Scientist: The target is a glutamate/tyrosine decarboxylase-like PLP-dependent enzyme from Sphingomonadales.

Target sequence: MFAHAGRVSSYPGLPQPPGIRQMQRELQQWALDLLEAPTGTTARLTSGGTESVILALRACLQSMEPADGVPEIVAAWSAHPCIDKAAALLGARLIRVPVGPDHRADLAAMAAAITPQTRMLYISFPSYAYGLEDDVVAFGALARERGLWLHVDACMSGFLAPFQRMNGEAIPPCGLNVPGVSSMSADFHKHGYAAKGASVLLLADESAQAIDFVYSDHPLPTMATETLAGTAPGAPFASAWAVMRYLGVDGYRRLAHDLSAARRAFVDAINAVPGFAVLGDPLFSLVVVTSPCHDMKIVHQRMAGRGWFTLAVTEPPGLHLNIGAGDVALAGRFAADLKAAGETV

Starting binder: MSEEDKELSKRFIKIALKQMGIEGPIELTPMTVAEALGRVLAAHYALVDPEDKNFEEENARILATINFDALTNDDIVEIVDDVYEELTS

A model of the two together, with the target as the first chain:
């Protein structure tokens, strides 16, 4: 029953589940309102951040002047691999540019990588690899100056940053309300606290936001879909809707407050351990632990032996933490274990 | 939403949570209970001919009778919190 519930037909003329359609419309409107999207912005529900990025690149390539040759994407080295997949699927060339010394997208280096074939600039708010946000305002200005499509990958922050701002935290602007941003992706199944399989793509260009996949030259009725899937499951979006209605603005604000408190506790505790530091000044859930003097591969192994199972960053070598709203009480034990893991004995 | 419909909703939420736990590890939180309510809603609104290997025909009939068009935000909070408290007490 539940695995197949609430399917949305690829044939717009067929009856659709009216309650599922309403839940989808409410999620779309919620995302538009929350992210302060300008009039004319559309929201497209997708199965995840990878699909959102594929559809963003498709919208970019369909709406802009065709490249003379292979269209190009310029992205920071820190960009999520979903953009590599999108480029491969759509016949685009991805140009990855080293990050700056602050581990953020390097504006000057990315501008120097622009060619006549460039169509998209791709930045992250924040990058998954480092947990550090790229400068959306500066890249928006570059995109306007050069006539390029700017995509902001906000998969980790799209449903966190707005509530942090409501709580009075100084979070830079990141969405389609920034001049020059053409599209933004955000995941309900990250800090929207929903089941996996619910995501949103916001698109600024109203003419490119028509139904992307319309097929009428075949013996069945015209098929039209807004996503890569033919028949889409309703359950992921109904689950996202139920979580959204359960939490409300106040629930999301409380979770954002508790997450920021936990992050600050971890950052302060880590920075107080001699020989260790947090990479940059993270604003969200992702924190990278580095050291100029410890072998972080060994530290990672020792931390795993103490029950801390983290990803590892290879450049700079470090531990990759994803801090949750309930984690504030763990910061002290983490720092004590980190100190022990750094000891040469 | 009627008290009878709230009680039926709680029963189906518990069934959905069991299925979610079979699909993979889940942490029991108010948000995962709300996700389960969302699965119940999706099943209800799509219910004309369910392929339910985990439900008897009677359960599908009962699920179809719930008036979810009358569901409010206050109902959602009450139903989710009641199930969560029951399962964690």

Colleague: All structures and binding effects here are inferred by computation, not measured.

Scientist: What's your best estimate: do the binder mutations A16→I, G38→W, A42→F and A43→W strengthen, weaken or preserve binding?

Colleague: They weaken it greatly, by this estimate. Binder G38, in helix 2, lay close to target A238, S239 and A242, and A42 rested on target A235; A16 and A43 had no lasting contact. The variant has no reliable placement, perhaps because the added bulk cannot fit.

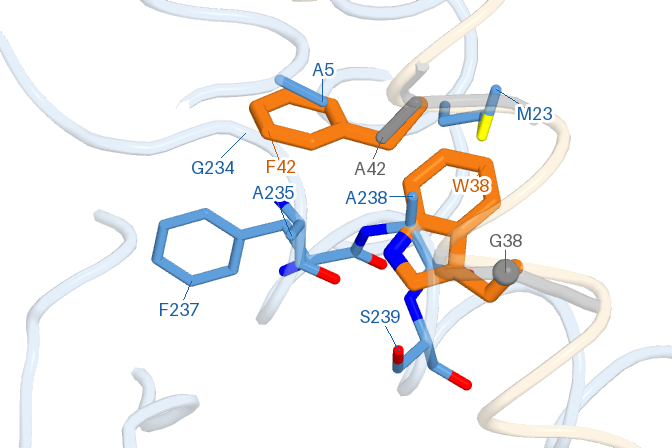
Binder A42→F and G38→W, overlaid on the earlier pose near target A235, A238 and S239, with old side chains gray, new ones orange and target residues blue. The close-ups each come from a single predicted structure, whose polar contacts are dashed; the text counts only contacts that most of the models share.

Scientist: What's the effect of G38→K with N73→Q?

Colleague: Negative, and strongly so in the prediction. Binder N73, in helix 4, hydrogen-bonded to target R245, but now the binder cannot be placed with confidence. Both variants that enlarge G38 fare badly, suggesting little room there, though neither isolates it.

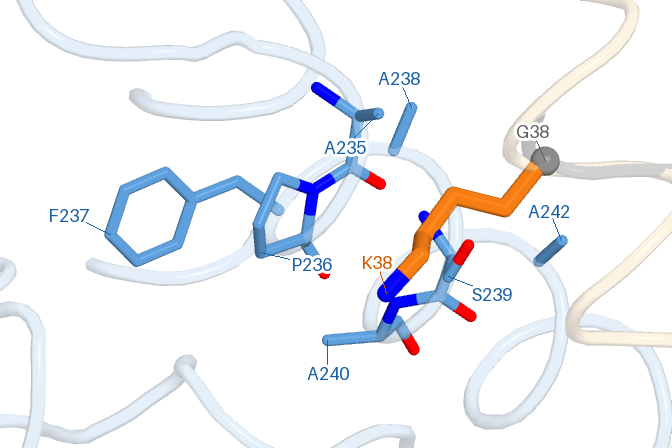
Binder G38→K, overlaid on the earlier pose near target A238, S239 and A242.

Scientist: How would you characterise the impact of L41→I and A42→W on the bound state?

Colleague: It is predicted to be stabilised, making this the best design so far. Binder I41 keeps leucine's contacts with target M23 and W241. Where alanine met only target A235, W42 also reaches I20, G234 and A238, and its broad ring plausibly covers nonpolar surface left open by small residues. The pose shifts, and binder Y45 leaves target M23.

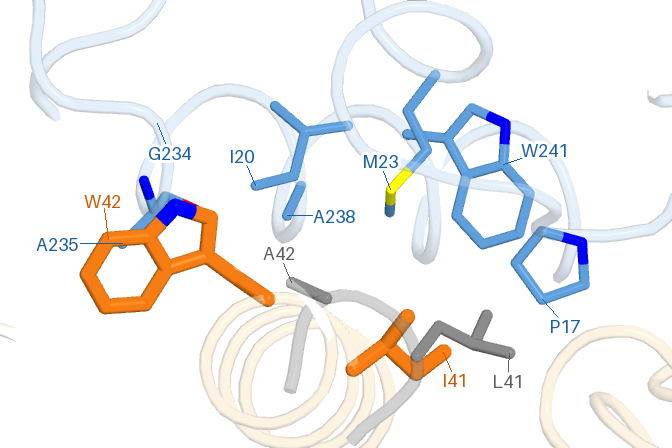
Binder A42→W and L41→I beside target I20, M23, G234, A235, A238 and W241.

Scientist: If M31→N, Y45→R, F68→W and D69→P were made, would binding suffer?

Colleague: Yes, predicted binding would suffer badly. In helix 2, binder M31 lay against target L247, which asparagine only grazes. Binder Y45 covered target P17, G19 and I20, while arginine finds no stable partner. Loop positions 68 and 69 stay off the target, and binder D81 loses its packing against target Y246. Lost nonpolar contact is a likely cause.

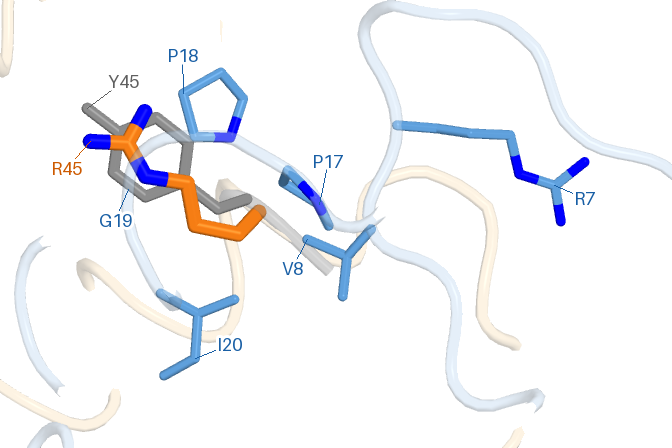
Binder Y45→R near target P17, G19 and I20.

Scientist: Would you expect A34→W, Y45→V and V77→W to strengthen, weaken or preserve binding?

Colleague: I'd expect them to weaken it sharply. Binder A34 fitted against target V243 and Y246, and binder V77 also touched that tyrosine. No dependable pose emerges. The tryptophans may crowd target Y246, while valine may be too short to replace the ring of binder Y45.

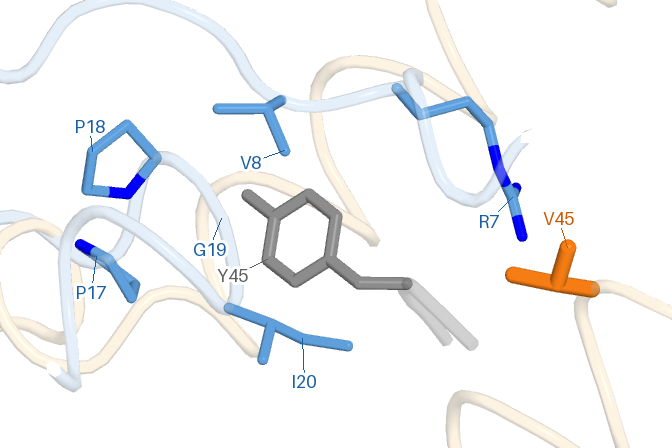
Binder Y45→V, overlaid on the earlier pose near target P17, G19 and I20.

Scientist: What's the overall effect of P30→G, A46→D, L47→N and I76→A?

Colleague: Very negative, as modelled. Binder I76, in helix 4, nestled against target W241, R245 and Y246, and alanine loses that whole patch. Binder G30 only skims target Y246, where proline made firm contact, and D81 loses its packing there too. Binder D46 and N47 merely brush target R7. Uncovering the target's aromatic rings probably costs the most.

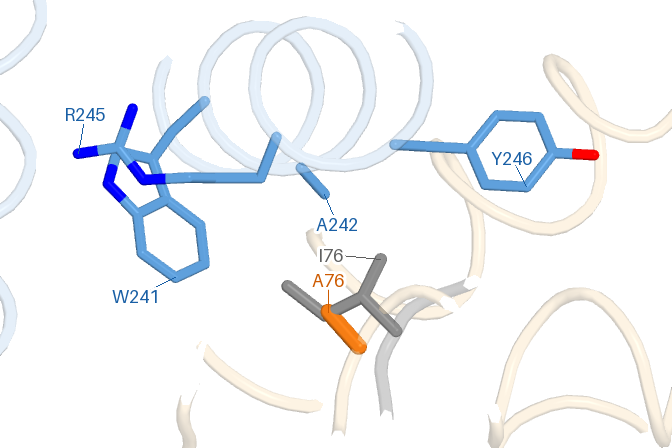
Binder I76→A beside target W241, R245 and Y246.

Scientist: What do L47→I, F68→W and V77→I do to the bound state?

Colleague: It is predicted to be about as stable, so they aren't kept. Binder I77 meets target Y246 as valine did, fitting a similar branched, nonpolar side chain. Positions 47 and 68 have no lasting target contact before or after. The pose moves, and binder I76 slips off target W241.

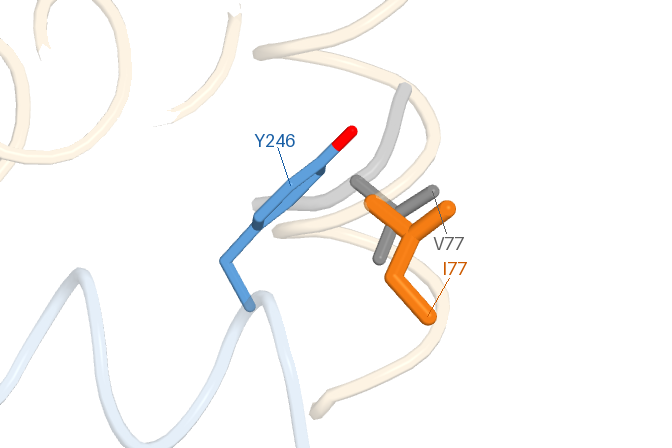
Binder V77→I beside target Y246.

Scientist: Would binding suffer with Y45→W and D81→A?

Colleague: Yes, severely, in the prediction. Binder D81, in helix 4, hydrogen-bonded to target Y246, which an alanine side chain cannot do. Tryptophan may also fit poorly where binder Y45 met target P17, G19 and I20. With no trustworthy pose, I can't separate these explanations.

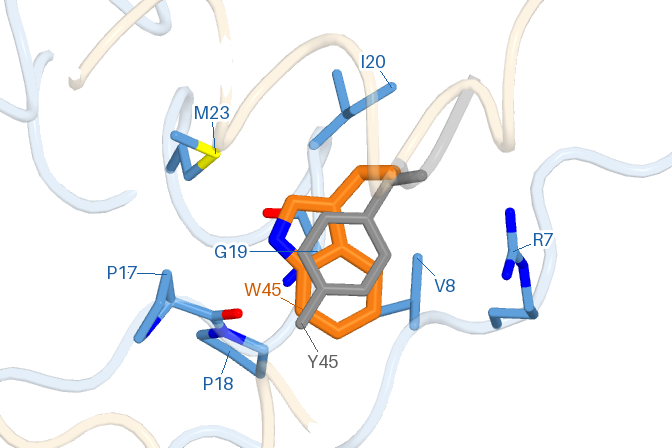
Binder Y45→W, overlaid on the earlier pose near target P17, G19 and I20.

Scientist: What's your estimate for Q19→E, I22→A and E51→D: stronger, weaker or unchanged binding?

Colleague: Stronger, by this estimate, and this becomes the best design so far. Binder Q19, in helix 1, had no regular partner. In a shifted pose, E19 lies against target F2 and hydrogen-bonds to the backbone of target M1 and F2. A carboxylate suits exposed backbone NH groups, which may explain the gain. Binder positions 22 and 51 remain off the target, but could contribute indirectly.

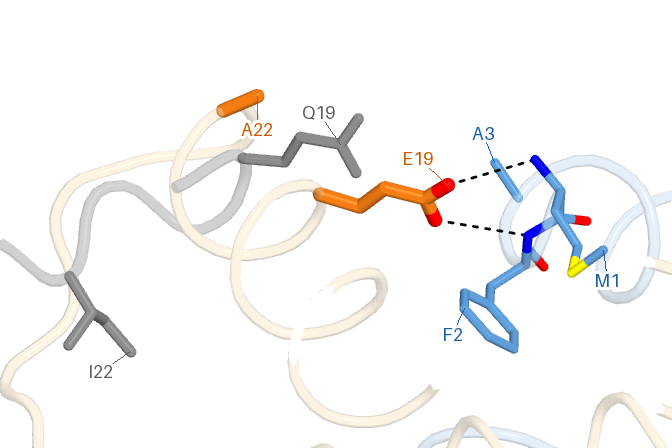
Binder Q19→E and I22→A near target M1, F2 and A3.

Scientist: In short, what's the effect of G21→K, I41→L, A60→D and N73→D?

Colleague: Positive, as computed, so this is now the best design so far. Binder I41 had come to touch only target M23, and leucine regains W241. Binder D49 picks up target P17 and P18, although L71 leaves target W241. Binder D73 gives up the hydrogen bond to target R245, but may still attract its charge. Binder K21 stays off the target, and position 60 still grazes target M1. No single mutation can take the credit.

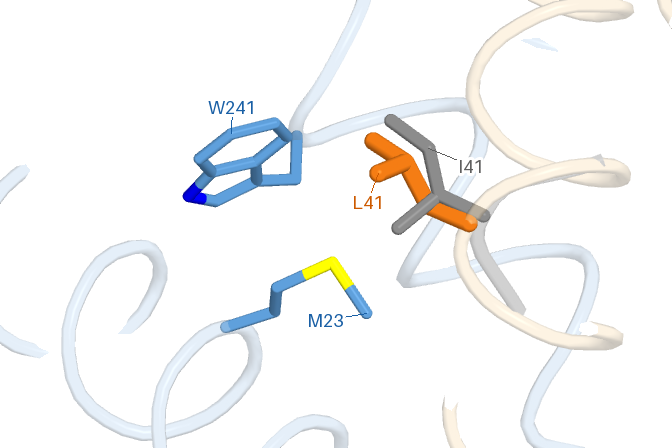
Binder I41→L beside target M23 and W241.

Scientist: How do L41→F and D81→Q affect the bound state?

Colleague: It is predicted to be heavily destabilised. Binder F41 still meets target M23 and W241, and Q81 keeps the hydrogen bond to target Y246 but not the packing. Binder I76 loses target W241, possibly displaced by the new ring, while I15 gains target F2. These modest changes don't fully explain so large a drop.

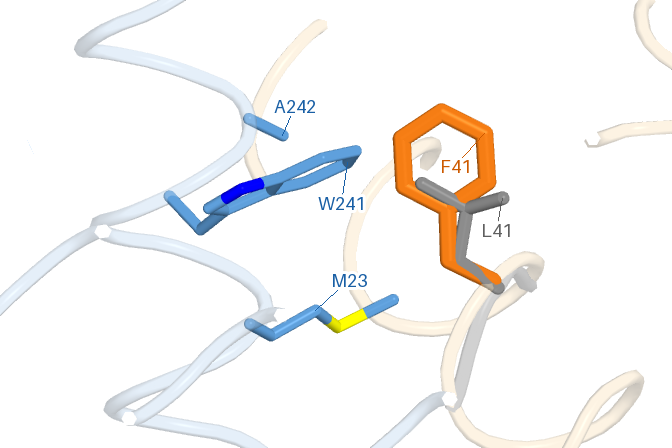
Binder L41→F beside target M23, W241 and A242.

Scientist: If A16→G, W42→Y, L47→I and I76→K were made, would binding suffer?

Colleague: Yes, it is expected to. Binder K76 stays against target W241 and R245, but loses Y246 and brings a positive charge near that arginine, probably causing repulsion. Binder G16 loses alanine's contact with target F2. Binder Y42 covers much the same patch as tryptophan, trading target A5 for V8 and A238, and position 47 loses a faint touch on target H4.

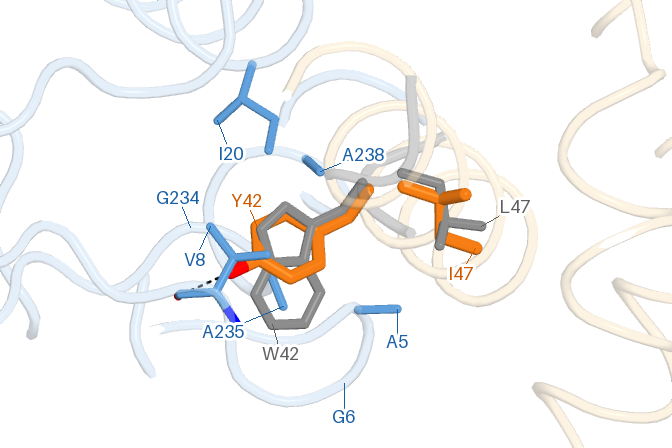
Binder W42→Y and L47→I near target A5, V8, I20, G234, A235 and A238.

Scientist: Do you estimate that E35→I and Y45→V strengthen, weaken or preserve binding?

Colleague: They weaken it, by this estimate. Binder I35, in helix 2, still meets target A195 and S239 and adds A194, but cannot make glutamate's hydrogen bond to the A195 backbone. Binder V45 reaches only target P17, where tyrosine covered G19, I20 and M23. Binder D49 also loses target P17 and P18. Both the polar link and the ring may matter.

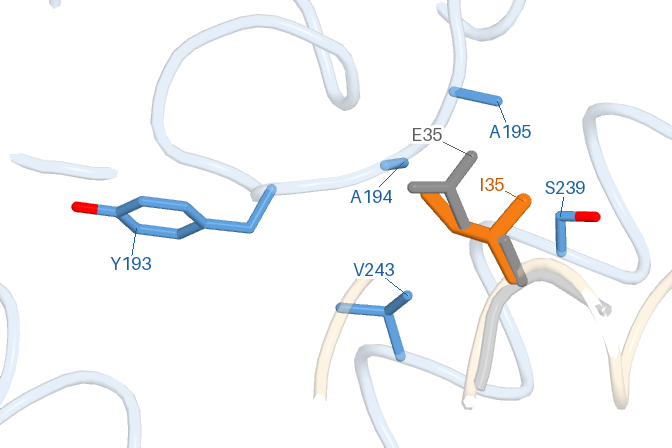
Binder E35→I near target A194, A195 and S239.

Scientist: And the effect of A16→M with D81→L?

Colleague: Negative, in the prediction. Binder L81 still touches target Y246 but cannot hydrogen-bond to its hydroxyl. Binder M16 loses the contact with target F2, as glycine did, so alanine may be the size that fits. Either loss could be responsible.

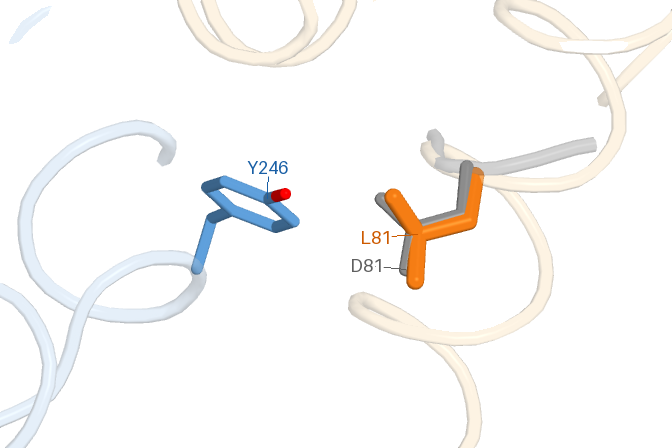
Binder D81→L beside target Y246.

Scientist: How would you describe the bound state after A43→Y and D81→E?

Colleague: Essentially unaltered, as modelled, so neither is carried forward. Binder E81 preserves both the hydrogen bond and the packing with target Y246, consistent with an acid suiting this spot. Binder Y43 keeps alanine's contact with target F2 and adds A5, with no evident net benefit.

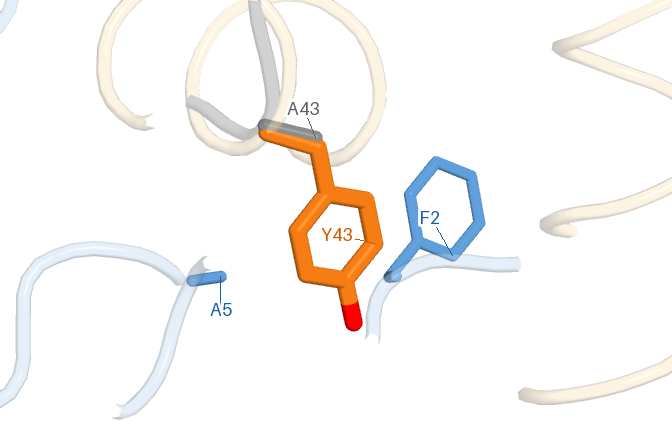
Binder A43→Y beside target F2 and A5.

Scientist: Would binding suffer with E19→Q, M31→L, E35→Q and W42→A?

Colleague: No, it is predicted to hold about steady, and the best design so far stands. Binder Q19 loses target F2, A42 keeps only target A235, and D49 leaves target P17 and P18. However, binder L31 adds target Y193 and Y246 to L247, and Q35 hydrogen-bonds to the backbone of target Y193 instead of A195. Those contacts may offset the losses, so binder E19 and W42 don't look indispensable.

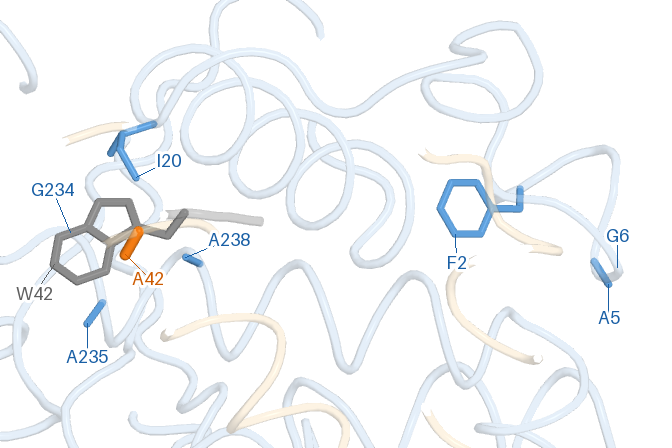
Binder W42→A near target A5, I20, G234, A235 and A238.

Scientist: Which design is best overall?

Colleague: The one carrying Q19→E, G21→K, I22→A, A42→W, E51→D, A60→D and N73→D, with L41 restored. It is predicted to bind far better than the start, through a confidently modelled interface.

Its sequence: MSEEDKELSKRFIKIALKEMKAEGPIELTPMTVAEALGRVLWAHYALVDPDDKNFEEENDRILATINFDALTDDDIVEIVDDVYEELTS

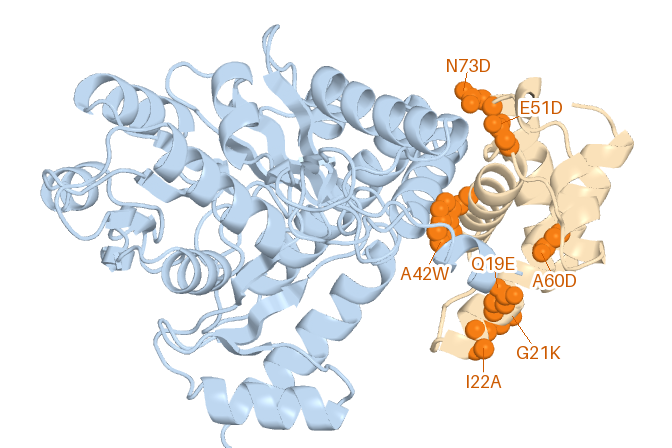
The whole final complex, target pale blue and binder pale orange, with side chains that differ from the start as orange spheres.

Scientist: What does this target want from a binder?

Colleague: The mutations came in groups, so each preference is an inference. The predictions favor surrounding target Y246 with binder P30, a small A34, aliphatic side chains at 76, 77 and 80, and an acid at 81. Binder I76 also covers target W241 and R245.

Along binder helix 2, they favor methionine or leucine at 31 against target L247, a hydrogen-bonding glutamate or glutamine at 35, and glycine at 38. Leucine at 41 suits target M23 and W241, and tyrosine at 45 suits target G19, I20 and M23. Binder W42 over target G234 and A235, and binder A16 and E19 against target F2, extend the interface, though other contacts may substitute.

They disfavor bulk at binder positions 34 and 38, an aromatic at 41, replacing Y45, shrinking I76 or making it positive beside target R245, and removing the acid at 81.